# Designing a minibinder against a Holliday junction resolvase

A phenylalanine on a helix of the target, a Holliday junction resolvase (an endodeoxyribonuclease), meets side chains from two helices of the starting 77-residue minibinder. All structures and binding changes described here are computed, and none is measured in the laboratory.

Target sequence: MFEPTELMTDLASTLMEELDLTDKDSDIIESEYEKYMDLDSYQKIEFTYYGTPKAQARARITSNFTHFFDPDKSFKQFVNEQVRFAIGNDFKPISKEIYFTARFYRQTPKKLRKKDIVLAELGIIRPTTKPDLDNYEKLFYDALNGFLYTDDGVIIHGNHSKFFSCKPRVEVTILYRK

Starting binder: SLYELMLIVKGKSKEEIKKEVAKYLKPLAKELRSEGYSKEDIRWELENVVMQVQGAMGIEDAEFAEEMEKVIDELLQ

The two are predicted to dock like this:
């Protein structure tokens, strides 16, 4: 969930004065804000893809010119199978607002000093080389689109990070309202 | 499917999981070969199945992965 900034709060207060809201409107606004801030009003889905995170590849046409290879297809299938294992086969895609957190863990370089390997596992030393974080996000959003949620347009909050780990993986947490 | 495999092996012993995964990998390797996948791409698919099962079942020892690599090597000969 998201806390308003000072400017957002100030503008909301100004609007409450300028729009001449009724007492009923004000009560509704307060009630909706309380629900928004209440963790018990949310559902949580957690799952993990095990293995090196994949980034969206540039499309390539094979030597025959008429053959399209989608190198990301199997990755998307594996992601969707992990989702099914976590939530079952009868889950209806989410059509409400989603808060999407993902942590992309790349294999820690073997050449790091021993202390730096530990600092990497703690998330203090992080990858600053390609693949870029947005390419990890694009592929993962595409994998779940139309499966976990109806459209990736429902993702209103993304909190994504890239890390090193001795166990490469992608950890995902989804929050959405009941 | 991987989802079905994971349901079958959930709560099973490491030895039972190895057997079920090997049983799943054999027809998958044949299918991918018939679809024209390269040996390298087939290996990636099979290794990924093992990795997902190992991770989801919480199997931390290296012996599991090593034994599954031997199975994969045999399937790709």
């Amino acid at each position: 969930m998201f806390e308003p900034t000072e400017l957002m709060t100030d503008l909301a207060s100004t609007l409450m004065e300028e729009l001449d809201l009724t007492d009923k409107d004000s009560d509704i606004i307060e009630s909706e804000y309380e629900k928004y801030m209440d963790l018990d009003s949310y559902q949580k889905i957690e799952f993990t893809y095990y293995g090196t995170p994949k980034a969206q590849a540039r499309a390539r046409i094979t030597s025959n010119f008429t053959h399209f290879f989608d190198p990301d297809k199997s990755f998307k299938q594996f992601v969707n199978e992990q989702v099914r294992f976590a939530i079952g086969n009868d889950f209806k895609p989410i059509s409400k607002e989603i808060y999407f957190t993902a942590r992309f863990y790349r294999q820690t370089p073997k050449k790091l000093r021993k202390k730096d390997i530990v600092l990497a596992e703690l998330g203090i030393i992080r990858p600053t080389t390609k693949p870029d974080l947005d390419n990890y996000e694009k592929l993962f959003y595409d994998a779940l689109n139309g499966f976990l949620y109806t459209d990736d347009g429902v993702i209103i909050h993304g909190n994504h990070s890239k890390f090193f780990s001795c166990k490469p993986r992608v950890e995902v947490t989804i929050l959405y309202r009941k | 499917s991987l989802y079905e495999l994971m349901l079958i092996v959930k709560g099973k012993s490491k030895e039972e999981i190895k057997k079920e995964v090997a049983k799943y990998l054999k027809p998958l390797a044949k299918e991918l070969r018939s679809e024209g996948y390269s040996k390298e791409d087939i290996r990636w698919e099979l290794e990924n199945v093992v990795m997902q099962v190992q991770g989801a079942m919480g199997i931390e020892d290296a012996e599991f992965a090593e034994e599954m690599e031997k199975v994969i090597d045999e399937l790709l000969q």

That residue, Phe85, shares its helix with Ser74, Phe78, Glu81 and Gln82, while Tyr49 and Tyr50 lie on a neighbouring strand. Substitutions always refer to the binder, and each variant is built on and compared with the best design so far.

## Helices 1 and 3 on the target's helix

Y3I/E45S replaces binder Tyr3, which lies against the target's Arg84, Phe85 and Asn89, and Glu45, which hydrogen-bonds to the target's Ser74. The variant ranks far lower. No reliable complex emerges, so lost packing from the smaller side chains is only a possible cause.

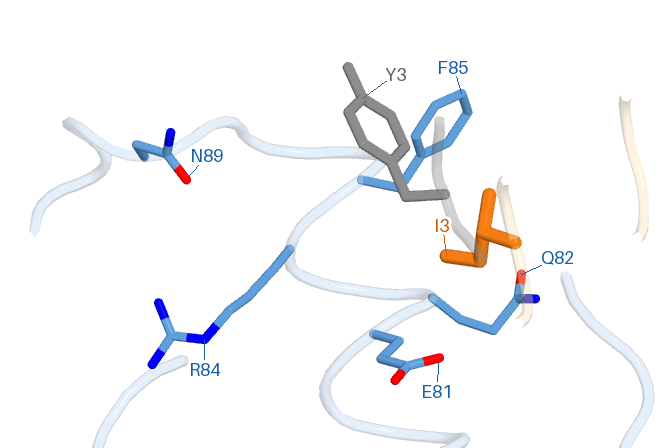
Y3I near target Glu81, Arg84, Phe85 and Asn89, with the old side chain gray, the new one orange and target residues blue. Dashes in these pictures mark polar contacts in a single prediction; a bond that most other predictions lack is treated as absent in the text.

In helix 1, L2E/L7D changes Leu2, which contacts the target's Phe78 and Glu81, and Leu7, which contacts its Phe85. Predicted binding is far worse. The binder cannot be placed with confidence, plausibly because carboxylates suit neither aromatic faces nor an acidic neighbour.

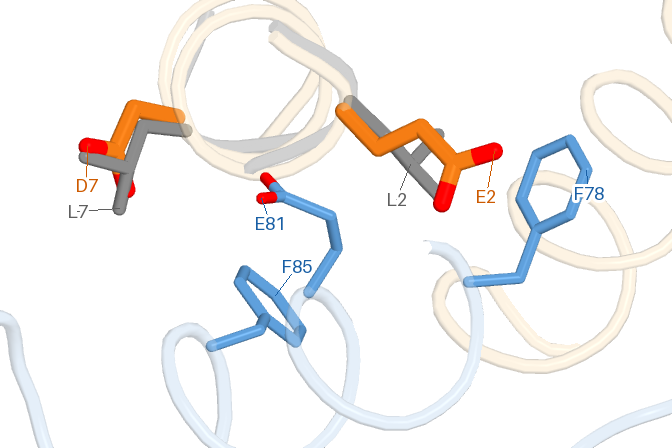
L2E/L7D overlaid on the earlier pose, with target Phe78, Glu81 and Phe85.

Q52Y/A56G alters helix 3, where Gln52 packs against the target's Tyr49 and Tyr50 and hydrogen-bonds to Gln82 and the Tyr50 backbone, and Ala56 touches Phe85. The pair is predicted to be severely damaging. The pose is uncertain, but tyrosine may crowd the site and glycine may loosen the helix.

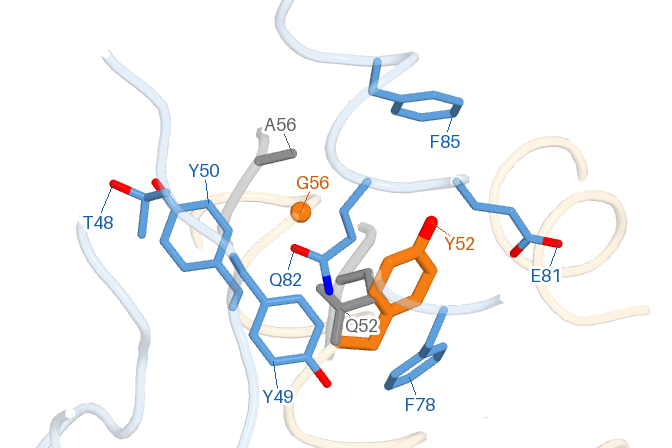
Q52Y/A56G among target Tyr49, Tyr50, Gln82 and Phe85.

Q52A/A56N changes the same binder residues, Gln52 by the target's tyrosines and Ala56 by Phe85. It outperforms the starting design in silico and becomes the best design so far. Ala52 rests against the target's Gln82, while Asn56 hydrogen-bonds to Gln82 and contacts Tyr50 and Phe85. The amide's role seems to move one helical turn along, where it may fit better, although binder Gly55 loses its backbone hydrogen bond to Tyr50.

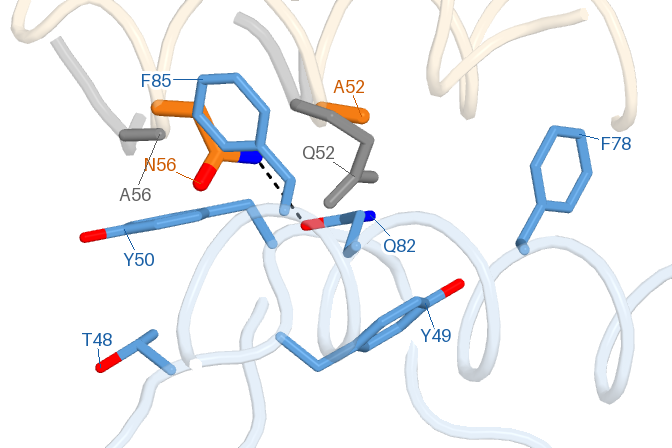
Q52A/A56N with target Tyr49, Tyr50, Gln82 and Phe85.

## Around the target's Phe85 and Tyr50

Y3N/G36A exchanges Tyr3, spread over the target's Glu81, Arg84, Phe85 and Asn89, and Gly36, a loop residue whose backbone hydrogen-bonds to the target's Ser63. This variant ranks lower. Asn3 forms hydrogen bonds with Glu81 and Asn89 but leaves Arg84 and Phe85, and Ala36 makes no stable contact. The new polar contacts apparently cannot repay those losses.

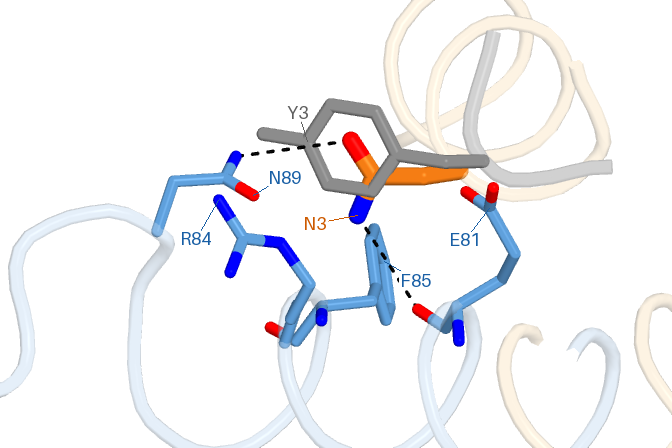
Y3N beside target Glu81, Arg84, Phe85 and Asn89.

Binder Met6 lies on the target's Gln82 and Phe85, and Asn56 links Tyr50, Gln82 and Phe85. Changing both in M6F/N56A is predicted to be strongly deleterious. Phe6 keeps the same partners, but Ala56 only grazes Tyr50 and Phe85, and binder Leu7 leaves Phe85. The missing Gln82 hydrogen bond or the rigid new ring could be responsible.

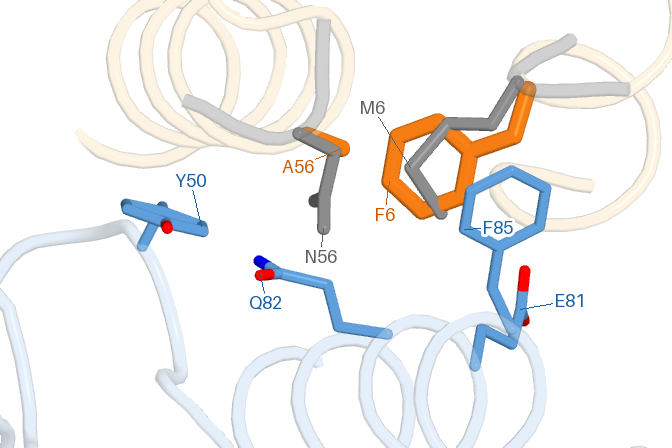
M6F/N56A with target Tyr50, Gln82 and Phe85.

G55A/E60M concerns two marginal contacts, Gly55 with the target's Tyr50 and Glu60 with its Lys167. The variant underperforms by a wide margin in silico. Ala55 packs against Tyr50 and Met60 finds no lasting partner, while binder Leu2 and Trp44 lose the target's Phe78 and Phe75, respectively. The added methyl group may push the binder out of position.

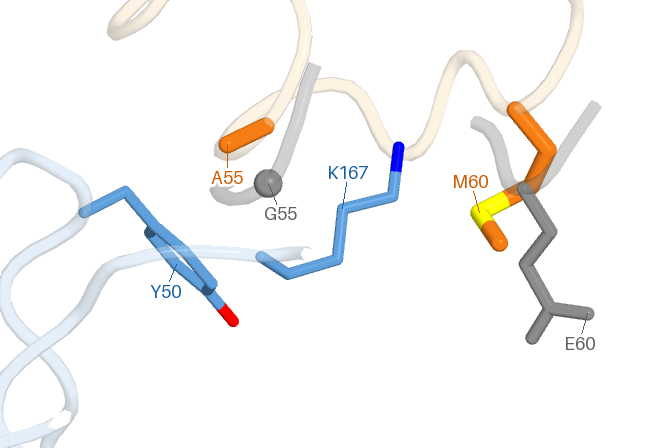
G55A/E60M near target Tyr50 and Lys167.

N48V/N56Y replaces Asn48, on the target's Phe78, and Asn56, hydrogen-bonded to its Gln82. It is predicted to bind worse. Val48 stays on Phe78, and Tyr56 contacts the target's Tyr50, Gln82, Phe85 and Ala86 and hydrogen-bonds to the target's backbone at Thr48 and Gln82. Binder Lys10 loses Phe85, but the otherwise richer contacts do not explain the decline.

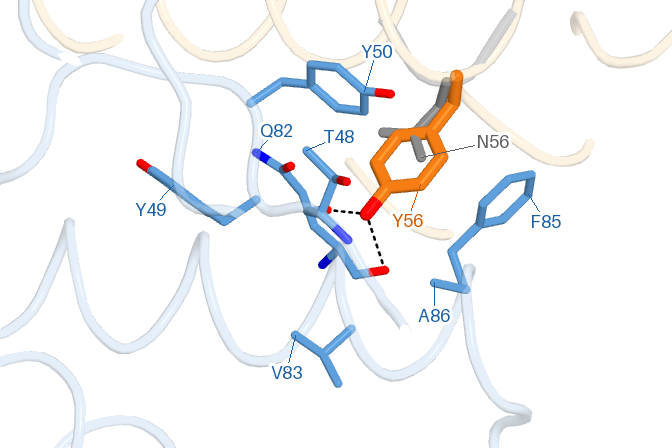
N56Y among target Thr48, Tyr50, Gln82, Phe85 and Ala86.

Y3L/M6A shortens Tyr3 and Met6, which together cover the target's Phe85 and neighbours including Gln82 and Arg84. The result ranks much lower. Leu3 retains only Glu81 and Phe85, Ala6 only Phe85, and binder Lys10 lets go of that ring. Helix 1 probably needs more bulk to cover this surface.

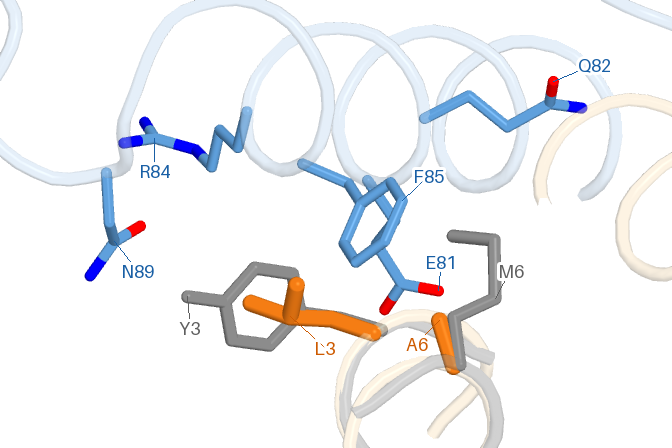
Y3L/M6A with target Glu81, Gln82, Arg84 and Phe85.

E45V/N56A removes the hydrogen bonds from Glu45 to the target's Ser74 and from Asn56 to its Gln82. The combination is predicted to be damaging. Val45 scarcely reaches the target's Phe69 and Phe78, and Ala56 keeps only Phe85. Small gains elsewhere seem insufficient to offset the lost polar contacts.

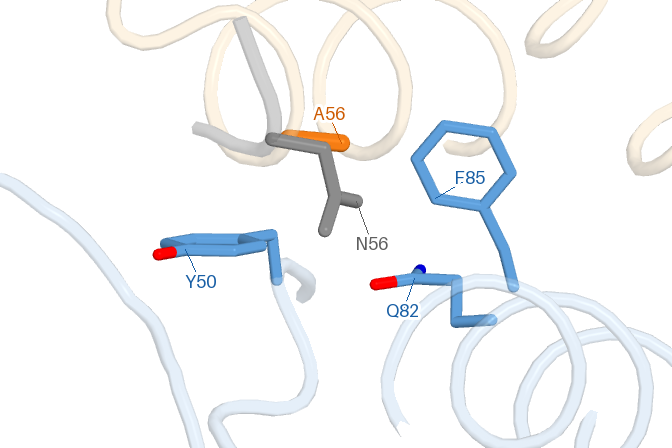
N56A beside target Tyr50, Gln82 and Phe85.

In S1E/A52M, the outgoing Ser1 brushes the target's Glu81 and Ala52 sits against its Gln82. This variant is predicted to bind much worse. Glu1 has no stable contact, and Met52 extends to the target's Tyr49 and Phe78, while binder Tyr3 and Lys10 lose packing on Glu81 and Phe85, respectively. Crowding at position 52 or charge repulsion from Glu81 may shift helix 1.

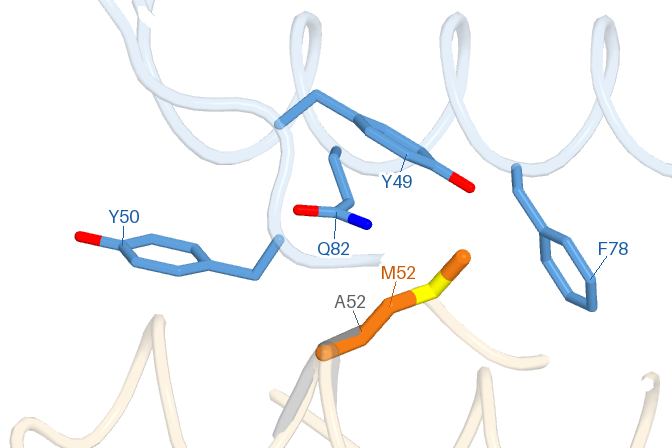
A52M among target Tyr49, Tyr50, Phe78 and Gln82.

## From the target's Phe69 and Phe78 to its strand

L2I/E45W changes Leu2, against the target's Phe78 and Glu81, and Glu45, against its Ser74 and Phe78. The pair is predicted to be neutral and is not carried forward. Ile2 preserves the leucine's contacts, and Trp45 covers the target's Ser74, Phe75 and Phe78. Binder Trp44 loses both phenylalanines, so one tryptophan may simply displace the other.

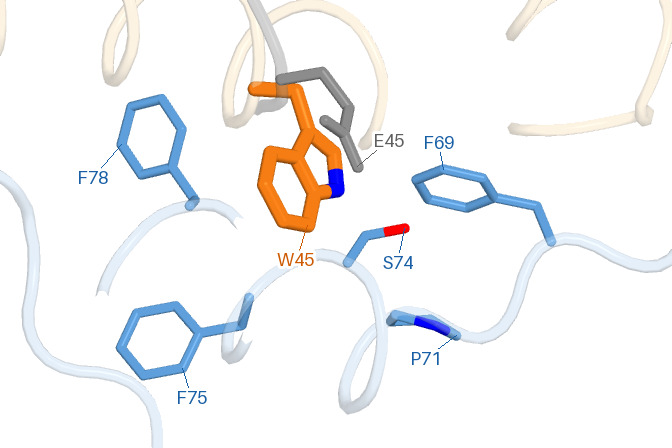
E45W with target Phe69, Ser74, Phe75 and Phe78.

M6I/G55R substitutes Met6, on the target's Gln82 and Phe85, and Gly55, just within reach of its Tyr50. It ranks far lower. No dependable pose is obtained, though arginine may lack room beside the strand and the branched isoleucine may fit poorly at position 6.

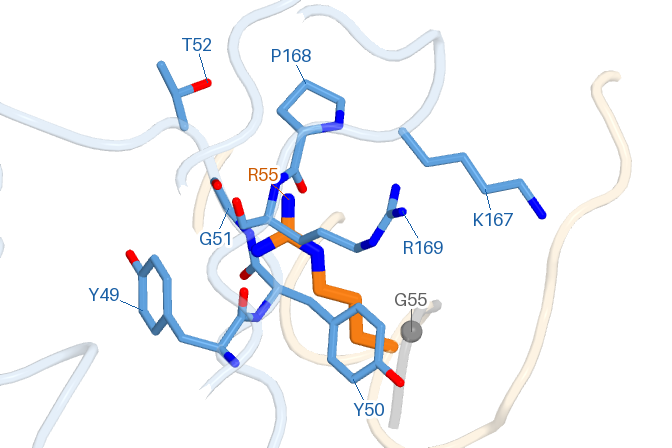
G55R overlaid on the earlier pose, near target Tyr50, Gly51 and Lys167.

Binder Leu7 and Met57 both touch the target's Phe85, and L7I/M57V makes both β-branched. The variant underperforms in silico. Ile7 keeps its contact, whereas Val57 appears too short to reach the ring, and binder Glu45 loses the target's Phe78.

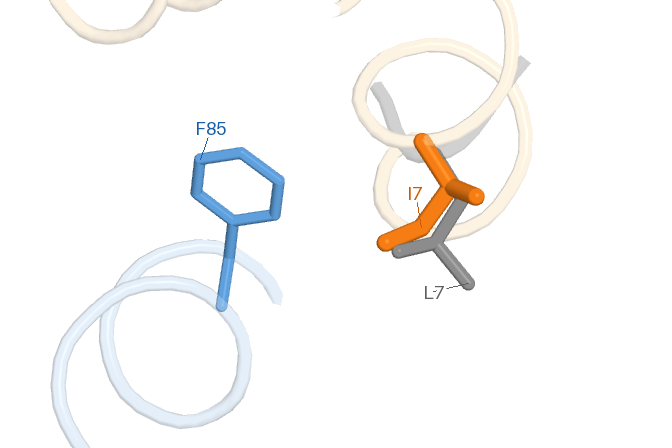
L7I against target Phe85.

E45I/N48T replaces Glu45, which hydrogen-bonds to the target's Ser74, and Asn48, both of which also contact its Phe78. The change is predicted to be advantageous, and this becomes the best design so far, with Q52A/A56N retained. Thr48 stays on Phe78, Ile45 meets the target's Phe69, and binder Trp44 gains Phe69 and Ser74. Binder Glu35 also gains a backbone hydrogen bond to the target's Asn64. Better nonpolar packing around Phe69 is a plausible reason, though neither substitution is tested alone.

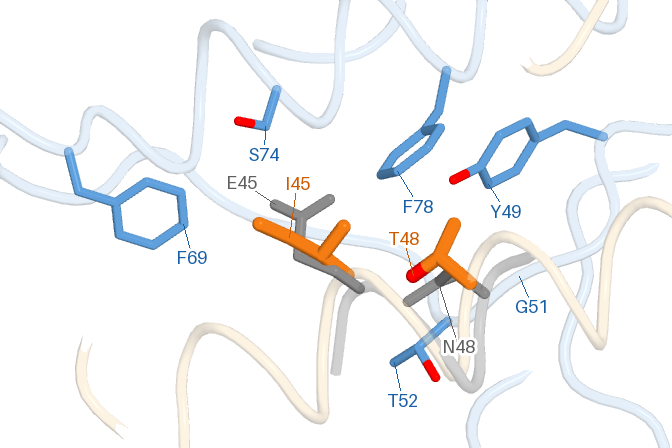
E45I/N48T with target Tyr49, Phe69, Ser74 and Phe78.

G55A/E60Y alters the faint contacts of Gly55 with the target's Tyr50 and of Glu60 with its Lys167. It is predicted to be highly deleterious. Ala55 presses on Tyr50, and Tyr60 hardly reaches Lys167. Despite gains near the target's Ser74, binder Lys10 loses Phe85, and binder Ser34 and Glu35 lose backbone hydrogen bonds to the target's loop. Added bulk at position 55 may again shift the binder.

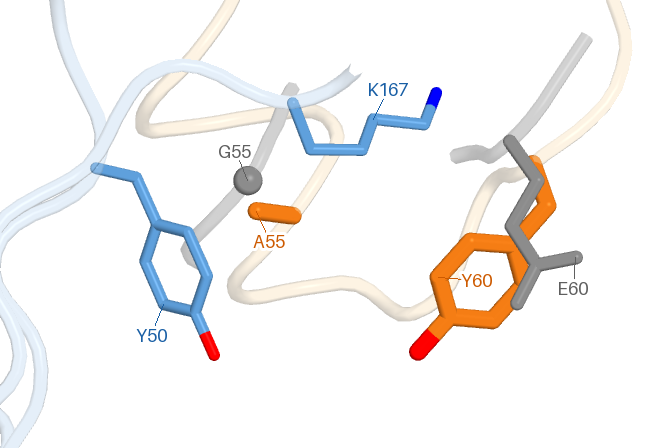
G55A/E60Y near target Tyr50 and Lys167.

A52I/E60D enlarges Ala52, next to the target's Gln82, and shortens Glu60, at the edge of its Lys167. The variant ranks lower. Asp60 forms a salt bridge with Lys167, while Ile52 trades Gln82 for the target's Tyr49 and Phe78. An exposed ion pair may be worth too little to offset crowding at position 52.

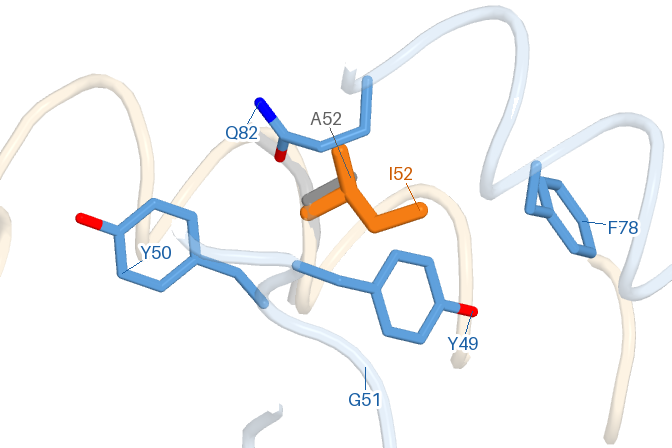
A52I among target Tyr49, Phe78 and Gln82.

T48N/N56A reverts Thr48, on the target's Phe78, and Asn56, by its Tyr50, Gln82 and Phe85, to their starting identities. Predicted binding is worse. Asn48 adds a hydrogen bond to the target's Tyr49, but binder Val49 leaves Phe78 and Ala56 keeps only Phe85. Every variant that removes Asn56 ranks lower, which suggests that its link to Gln82 matters.

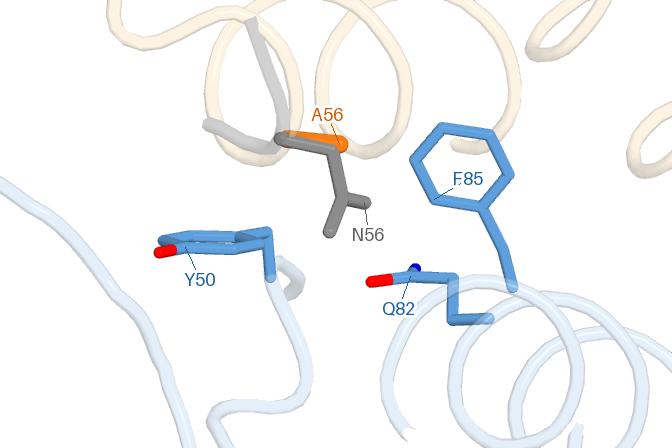
N56A with target Tyr50, Gln82 and Phe85.

## The interface as a whole

The best design overall carries E45I/N48T/Q52A/A56N. It ranks far higher than the starting design, and its interface is predicted with confidence.

Final binder: SLYELMLIVKGKSKEEIKKEVAKYLKPLAKELRSEGYSKEDIRWILETVVMAVQGNMGIEDAEFAEEMEKVIDELLQ

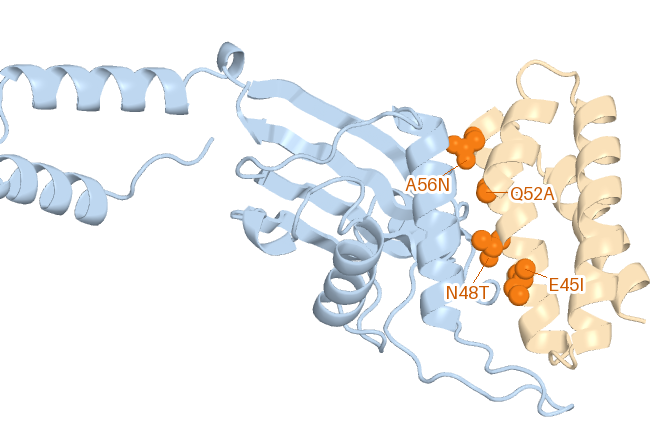
The final complex, with the target pale blue, the binder pale orange and side chains that differ from the start as orange spheres.

Because all substitutions come in pairs, preferences at single positions remain inferences. The predictions favor surrounding the target's Phe85 with the binder's aromatic Tyr3 and long nonpolar Met6, Leu7 and Met57, with Lys10 alongside. The target's Phe78 is covered by binder Leu2, Trp44, Thr48 and Val49, and its Phe69 suits a nonpolar residue such as Ile45. Near the target's Tyr50 and Gln82, the favored binder arrangement is a small Ala52, an unsubstituted Gly55 and a hydrogen-bonding Asn56. In the final model, binder residues 34 to 36 also hydrogen-bond through their backbone to the target's loop at Thr62 to Asn64, and binder Asp41 pairs with the target's Arg60.

The predictions disfavor acidic residues at binder positions 2 and 7, smaller side chains at 3 and 57, replacement of Met6 or Asn56, and added bulk at 52 or 55. They give little reason to pursue the target's peripheral Lys167, or extra hydrogen bonds that come at the expense of packing on its phenylalanines.